# Mutations in an antibody Fv against a Vagococcus cysteine desulfurase

Target, cysteine desulfurase from Vagococcus: MSFLDKATVEGGTTYYKIKDTARAYAFKDYGFKESASGNFQLVRPLDTNPQNKQSPKLKITVAKDLKTLKMSITTANGLKSLNIFKGDSHEEKQAQFKYIMADMMHYGCLEEA

Starting Fv, with heavy (HC) and light (LC) chains each numbered sequentially: VH: QVQLQESGPGLVKPSETLSLTCTVSGFSLKFDFVHWVRQAPGKGLEWLGVISRTGYKMYNTPFTSRLTISVDTSKNQFSLKLSSVTAADTAVYYCARFHSFSDAHWGQGTLVTVSS VL: EIVLTQSPDFQSVTPKEKVTITCRASQSVDNNLHWYQQKPDQSPKLLIKHASQLGSGIPSRFSGSGSGTDFTLTINSLEAEDAATYYCQQMYGLHQTFGQGTKLEIK

Co-folded model of the target and the binder:
């Protein structure tokens, strides 16, 4: 996945961008981890139970310039992309995804593109 | 700007169904989740469940057999029904919106007394 | 379910003193924790959001700290109107839980 000025997850129809007013401290305060390259990454299970190690994970990487991002939902081990919008067994994961995205937008990290 | 208000009968007989409505005003449709919380007199806060605007529901485990939460988007209303009530269900009932980075929005609460 | 355990259950305190209340989560909730103040016959009032951010209109004598499983609410110079019950709440995901509450009374 490439860094783009707008991003979504596999099968997603809503695109997200970094809010123009967002600053690095907002991402760190929200829980993003800064890498050696200065990028910020969030890895968050799509589950109400943070200890469910079999849960799909939401991954969001924000470039250090705060202009571009990439995002994906993966299997628990992080190796395969997952489309939570395909099939009929992902209602809870879709709800958790919407909850997490809304929370980041309320904080001012992201906004709908 | 966002306001939530609970309404419904203040008195319910044992074994009957408690029924409440949460009316939301000033609500942006980007807030998709309404929670229900109750507090028995002199007791702590107890989360009952949540509903999304599209109808996805999650209930607290002790209530899964008795609780129904629903939404009527045409009326901006969220409803709660709790069946087979006892005196232990006497409480102030709240509807609310919660997010970690947002100020919490609580209704004013409505007392429901379960009494013969 | 994520259980939140507050300590102490009750504390009698003197005005102008520093008060600390703790909340321990059974599992990490990162920073997804609110603190509330509740007075008799009132709705809960948000004090601290996201573990450490002051709620709208809340006096600066209130502060929150911690992350993961261990959180603290601090009142740096207690005032008489701070007599109330205090609750923590986690909102890591859609399923929510509250601590059992901490009642503060003034000596």
């Amino acid at each position: 996945m490439s860094f783009l000025d707008k991003a979504t997850v596999e099968g997603g129809t809503t695109y997200y961008k970094i809010k123009d007013t967002a600053r690095a401290y907002a991402f760190k305060d929200y829980g993003f981890k800064e890498s050696a390259s200065g990028n910020f990454q969030l890895v968050r299970p799509l589950d109400t139970n943070p200890q469910n190690k079999q849960s799909p994970k939401l991954k969001i990487t924000v470039a250090k310039d705060l202009k571009t991002l990439k995002m994906s939902i993966t299997t628990a081990n992080g190796l395969k992309s997952l489309n939570i919008f395909k099939g009929d067994s992902h209602e809870e994961k879709q709800a958790q995804f919407k909850y997490i995205m809304a929370d980041m937008m309320h904080y001012g990290c992201l906004e709908e593109a | 700007q966002v306001q939530l208000q609970e309404s419904g009968p203040g008195l319910v007989k044992p074994s009957e169904t408690l029924s409440l409505t949460c009316t939301v005003s000033g609500f942006s449709l980007k807030f998709d989740f309404v929670h229900w919380v109750r507090q028995a007199p002199g007791k702590g806060l107890e989360w009952l469940g949540v509903i999304s605007r599209t109808g996805y529901k999650m209930y607290n485990t002790p209530f899964t057999s008795r609780l129904t939460i629903s939404v009527d988007t045409s009326k901006n209303q969220f409803s709660l029904k709790l069946s087979s009530v006892t005196a232990a269900d006497t409480a102030v009932y709240y509807c609310a919106r919660f997010h970690s980075f947002s100020d919490a929005h609580w209704g004013q609460g409505t007392l429901v007394t379960v009494s013969s | 379910e994520i259980v939140l355990t507050q300590s102490p259950d009750f504390q009698s305190v003197t005005p102008k003193e520093k008060v600390t209340i703790t909340c321990r989560a059974s599992q990490s909730v990162d920073n997804n924790l609110h603190w509330y103040q509740q007075k008799p016959d009132q709705s809960p009032k948000l004090l601290i959001k996201h573990a450490s951010q002051l709620g709208s209109g809340i006096p600066s004598r209130f502060s929150g700290s911690g992350s993961g499983t261990d959180f603290t609410l601090t009142i740096n110079s207690l005032e008489a109107e701070d007599a109330a019950t205090y609750y923590c709440q986690q909102m890591y995901g859609l399923h929510q839980t509250f601590g059992q509450g901490t009642k503060l009374e003034i000596k």

All structures and binding outcomes described here were computed, not measured.

## 1. LC L94V

The LC L94V variant came out ahead of the starting design in the prediction. In CDR-L3, leucine had rested against target A95, Q96 and Y99. The shorter valine kept the last two contacts and the backbone hydrogen bond to target Q96. Elsewhere, HC H35 met target Y99 and HC S100 gained a hydrogen bond to target D103, although LC M91 lost its bond to target Y99. A smaller side chain may have let the Fv settle better against the helix. This variant became the template.

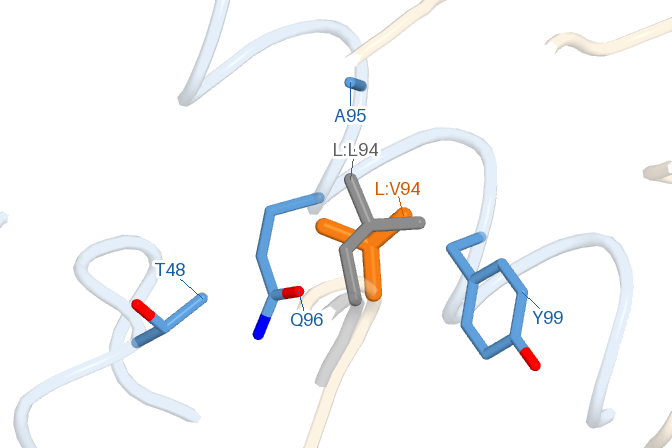
LC L94V, with the old side chain gray, the new one orange, and target T48, A95, Q96 and Y99 blue. In every panel, a dashed line is a polar contact in that particular model; the text goes by what most predictions agree on, which may be fewer bonds.

## 2. LC Y92L

LC Y92L came out about level with the template and was not retained. The CDR-L3 tyrosine had lain against target P45, whereas leucine found no lasting partner. A new hydrogen bond between HC H99 and target D103 may have offset the loss.

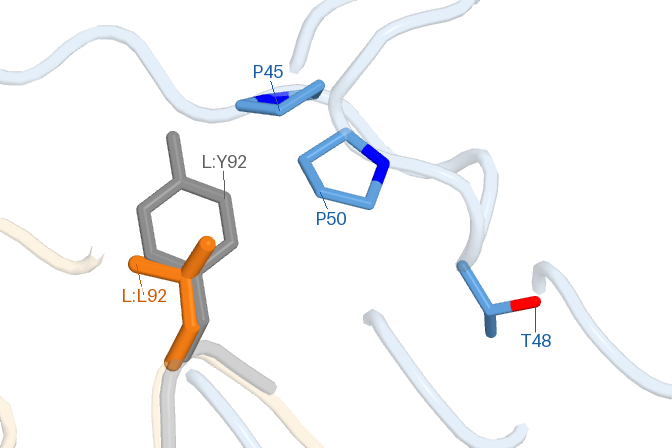
LC Y92L with target P45, T48 and P50.

## 3. HC H99N

With HC H99N, the prediction put the design far behind. The CDR-H3 histidine had leaned on target H106, a contact that a small amide might reproduce poorly. The variant could not be placed reliably, so its contacts remained unknown.

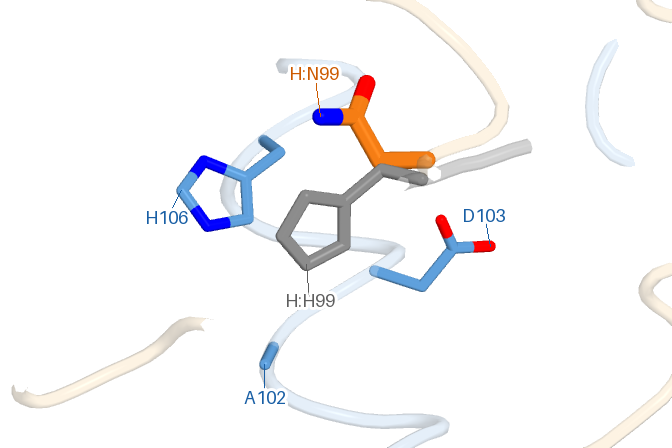
HC H99N with target A102, D103 and H106.

## 4. LC Q96I

The LC Q96I mutation left the variant far behind the template. This CDR-L3 glutamine had only grazed target Y99, and isoleucine made no persistent contact. So small a change in contacts did not explain the large setback.

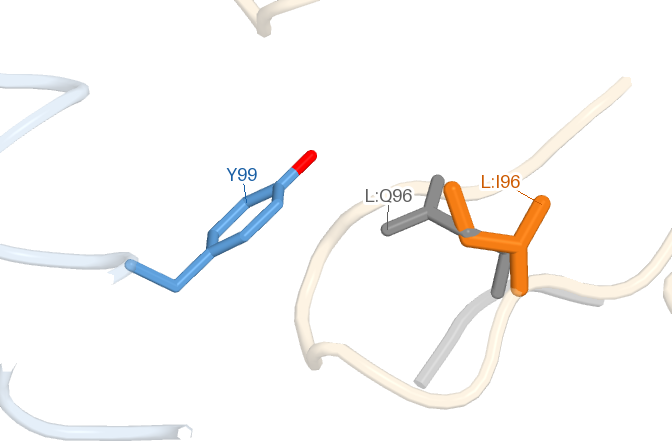
LC Q96I with target Y99.

## 5. LC Y92V

LC Y92V came out behind in the prediction. Valine touched target P50 in place of P45, while HC Y56 reached target F85 and HC H99 reached target Y99. These contacts did not reveal why valine fared worse than leucine.

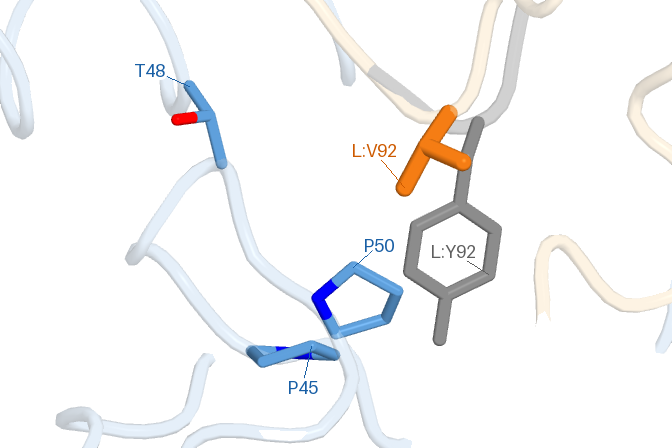
LC Y92V with target P45, T48 and P50.

## 6. HC H35A

The variant carrying HC H35A fell far behind. In CDR-H1, histidine had both pressed against target Y99 and hydrogen-bonded to it, and alanine did neither. HC F33 also lost target A102, and HC F101 lost target Y30. New light-chain contacts apparently could not replace a polar ring able to engage the target tyrosine.

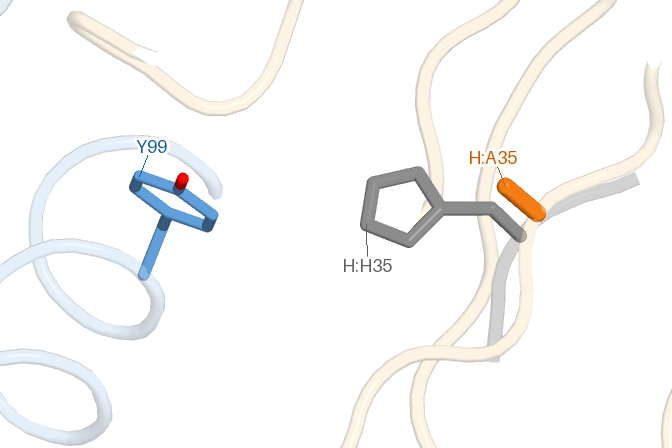
HC H35A with target Y99.

## 7. LC V94F

In the prediction, LC V94F finished far behind the template. Valine had fitted against target Q96 and Y99, but the phenylalanine variant gave no trustworthy binding arrangement. Together with valine's advantage over leucine, this suggested limited room beside the helix.

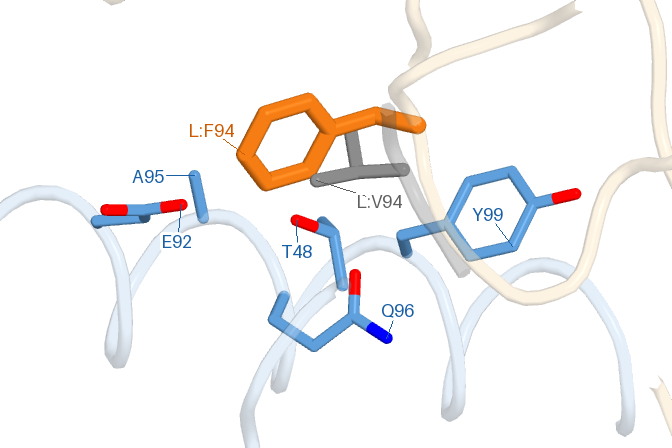
LC V94F with target T48, E92, A95, Q96 and Y99.

## 8. HC F33Y

HC F33Y came out far behind. The CDR-H1 phenylalanine had nestled among target K98, Y99 and A102. An added hydroxyl may have been hard to fit or bury there, although the modelled complex was too uncertain to show this.

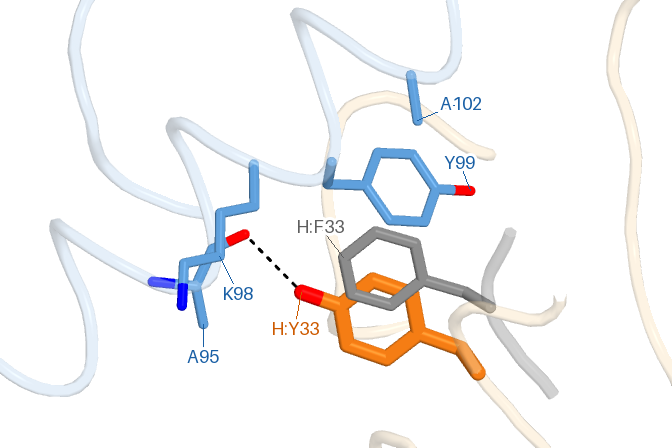
HC F33Y with target A95, K98, Y99 and A102.

## 9. HC Y56F

The prediction placed HC Y56F behind the template. Without its hydroxyl, the CDR-H2 ring kept target A95 and K98 but lost Q94. HC F33 and HC H35 also lost packing against target K98 and Y99, respectively, while LC Q96 gained a hydrogen bond to target Y99. The polar tip may have helped seat the heavy chain.

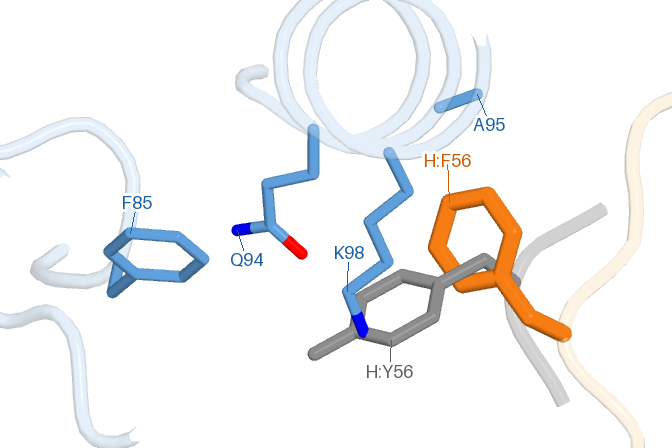
HC Y56F with target F85, Q94, A95 and K98.

## 10. LC G93Y

LC G93Y came out far ahead in the prediction. The CDR-L3 glycine had merely brushed target Q96 and Y99, whereas tyrosine spread across target P45, D47 and T48. The backbones of LC M91 and LC Y92 gained hydrogen bonds to target Y99 and Q96, respectively, and HC F101 reached target D29, although HC H35 lost its packing against target Y99. The ring probably filled unused space and steadied its own loop. This variant, which kept LC L94V, became the template.

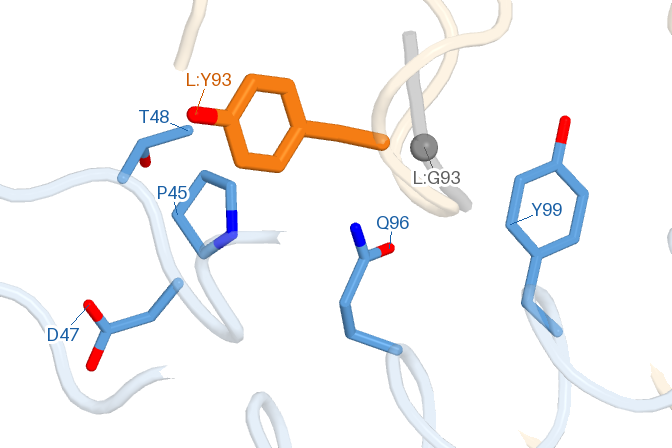
LC G93Y with target P45, D47, T48, Q96 and Y99.

## 11. LC H95R

The LC H95R variant finished roughly even with the template, which stayed unchanged. The CDR-L3 histidine had lacked a stable partner, and arginine formed a salt bridge with target E92. The cost of desolvating and ordering the charged side chains may have cancelled the benefit.

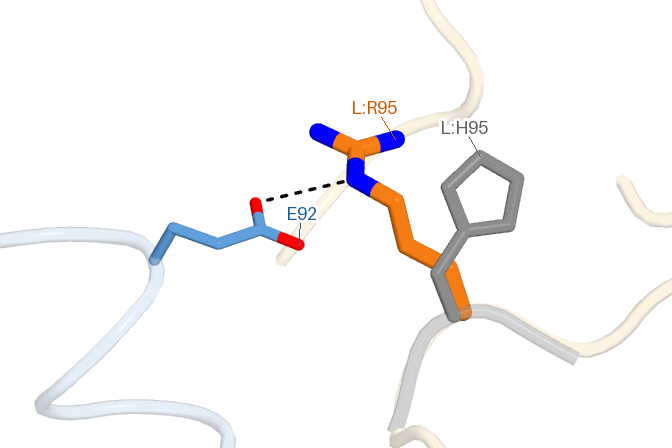
LC H95R with target E92.

## 12. HC F101S

HC F101S put the design behind in the prediction. The CDR-H3 phenylalanine had covered target D29, Y30 and Y107. Serine kept only the last of these but hydrogen-bonded to the backbone of target H106 and Y107, perhaps partly compensating for the missing ring.

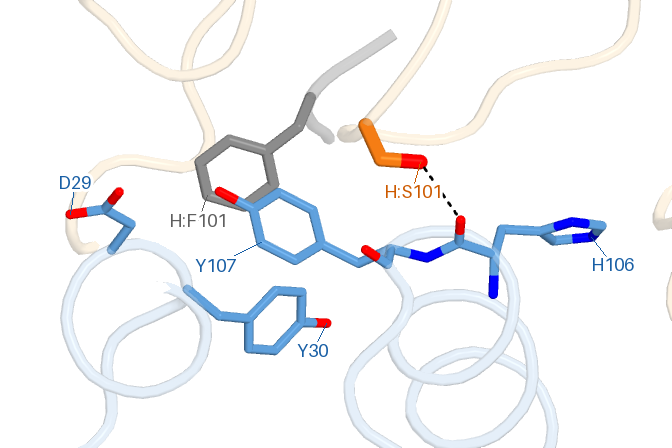
HC F101S with target D29, Y30, H106 and Y107.

## 13. LC Y92E

With LC Y92E, the variant dropped far behind. In this template, tyrosine lay against target R44 and P45 and made backbone hydrogen bonds to target R44 and Q96. Glutamate preserved those bonds but exchanged the packing for a salt bridge with target R44. Charge pairing seemed a poor substitute for a broad, largely nonpolar surface.

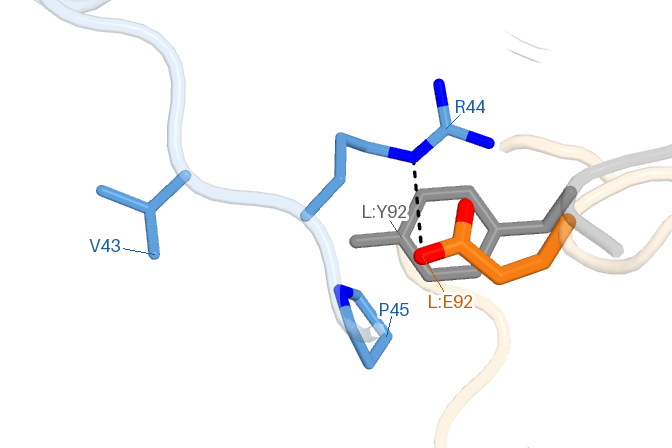
LC Y92E with target V43, R44 and P45.

## 14. HC F101I

The HC F101I mutation came out far behind. Isoleucine held none of the ring's contacts with target D29, Y30 and Y107, the Fv shifted, and HC S102 lost its hydrogen bond to target H106. Hydrophobicity alone appeared insufficient, since isoleucine supplied neither phenylalanine's flat face nor serine's hydrogen bonds.

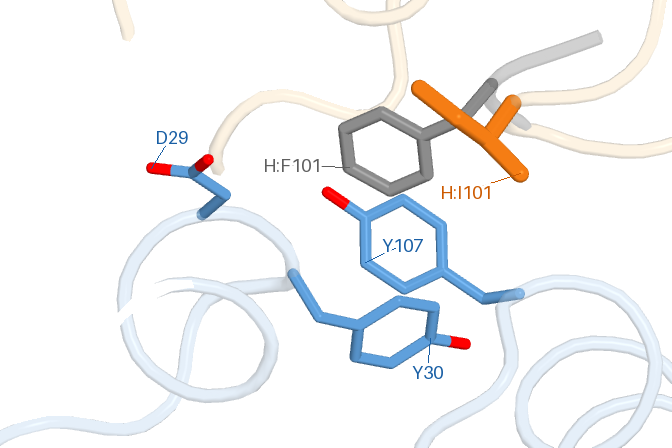
HC F101I with target D29, Y30 and Y107.

## 15. LC Y92G

LC Y92G landed far behind in the prediction. Glycine kept the backbone bond to target Q96 but gave up target R44 and P45, and neighboring LC Y93 lost target D47. Removing the side chain probably loosened the loop as well as shrinking the interface.

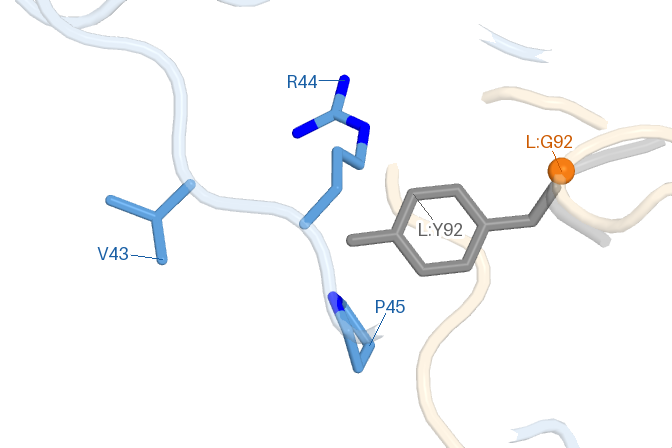
LC Y92G with target V43, R44 and P45.

## 16. HC S100K

The variant with HC S100K came out behind. This CDR-H3 serine had hydrogen-bonded to target D103 through both backbone and hydroxyl. Lysine kept the backbone bond, but its side chain reached the backbone of target Y30 instead of pairing with the aspartate. It was possibly too long to take over serine's role.

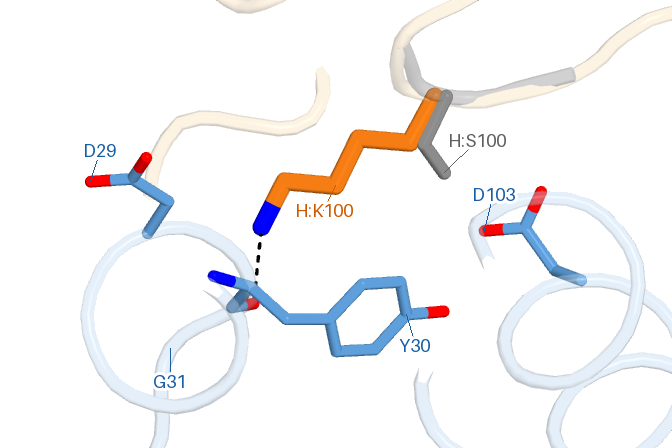
HC S100K with target D29, Y30, G31 and D103.

## 17. HC S100R

For HC S100R, the prediction put the variant behind the template. Arginine lay against target Y30 and bonded to its backbone, but serine's bonds to target D103 disappeared, and HC F101 lost target D29. The new positive charge also sat near target R44, where repulsion may have added a cost.

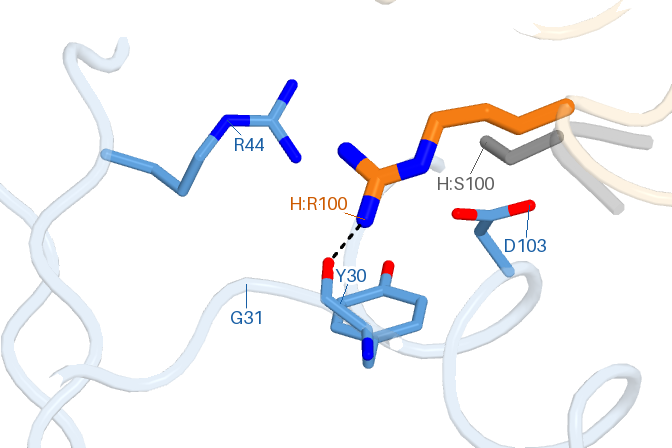
HC S100R with target Y30, G31, R44 and D103.

## 18. LC Y92D

LC Y92D came out far behind the template. Aspartate lost tyrosine's contacts with target R44, P45 and Q96 and formed a salt bridge with target R23 as the Fv moved. HC F101, HC S102 and LC V94 also lost contacts, suggesting that the disturbance spread across the interface.

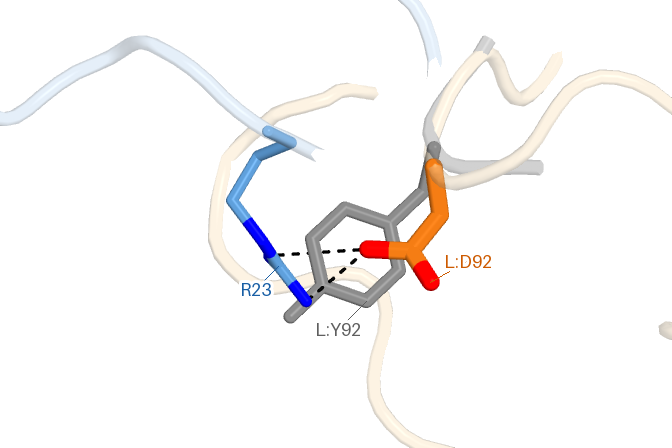
LC Y92D with target R23, the old binder superimposed on the new pose.

## Final design and target preferences

The best design was variant 10, which combined LC L94V with LC G93Y. It came out far ahead of the starting Fv in the prediction, with a confidently modelled interface.

Final sequence: VH: QVQLQESGPGLVKPSETLSLTCTVSGFSLKFDFVHWVRQAPGKGLEWLGVISRTGYKMYNTPFTSRLTISVDTSKNQFSLKLSSVTAADTAVYYCARFHSFSDAHWGQGTLVTVSS VL: EIVLTQSPDFQSVTPKEKVTITCRASQSVDNNLHWYQQKPDQSPKLLIKHASQLGSGIPSRFSGSGSGTDFTLTINSLEAEDAATYYCQQMYYVHQTFGQGTKLEIK

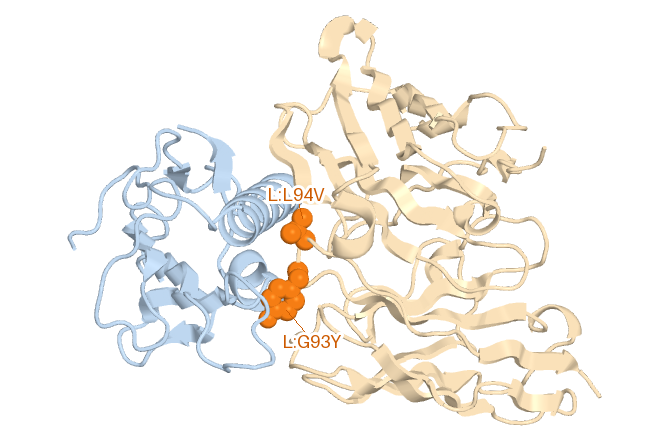
The final complex, with the target pale blue, the binder pale orange and the side chains that differ from the start as orange spheres.

The predictions favored a binder that gripped the target's helical face from E92 to Y107 with both chains and extended onto the R44–T48 segment. In CDR-L3, that meant tyrosine at LC 93 to cover target P45, D47 and T48, and compact valine at LC 94 against the helix. LC 92 did best with a large, uncharged side chain: tyrosine, or leucine in the earlier template. LC Q96, which hydrogen-bonded to target Y99 in the final model, was preferred to isoleucine.

On the heavy chain, the predictions favored keeping the rings of HC F33, H35, Y56 and H99 along the helix, and HC F101 against target D29, Y30 and Y107. At HC 100, serine's short hydroxyl suited target D103 better than a long, positive side chain.

The predictions disfavored extra bulk at LC 94, acidic or small residues at LC 92, and the removal of interface rings. Even adding a hydroxyl at HC 33 or removing one at HC 56 was costly. No variant that gained a salt bridge came out ahead, so close fit and preserved hydrogen bonds appeared the better guides to predicted binding.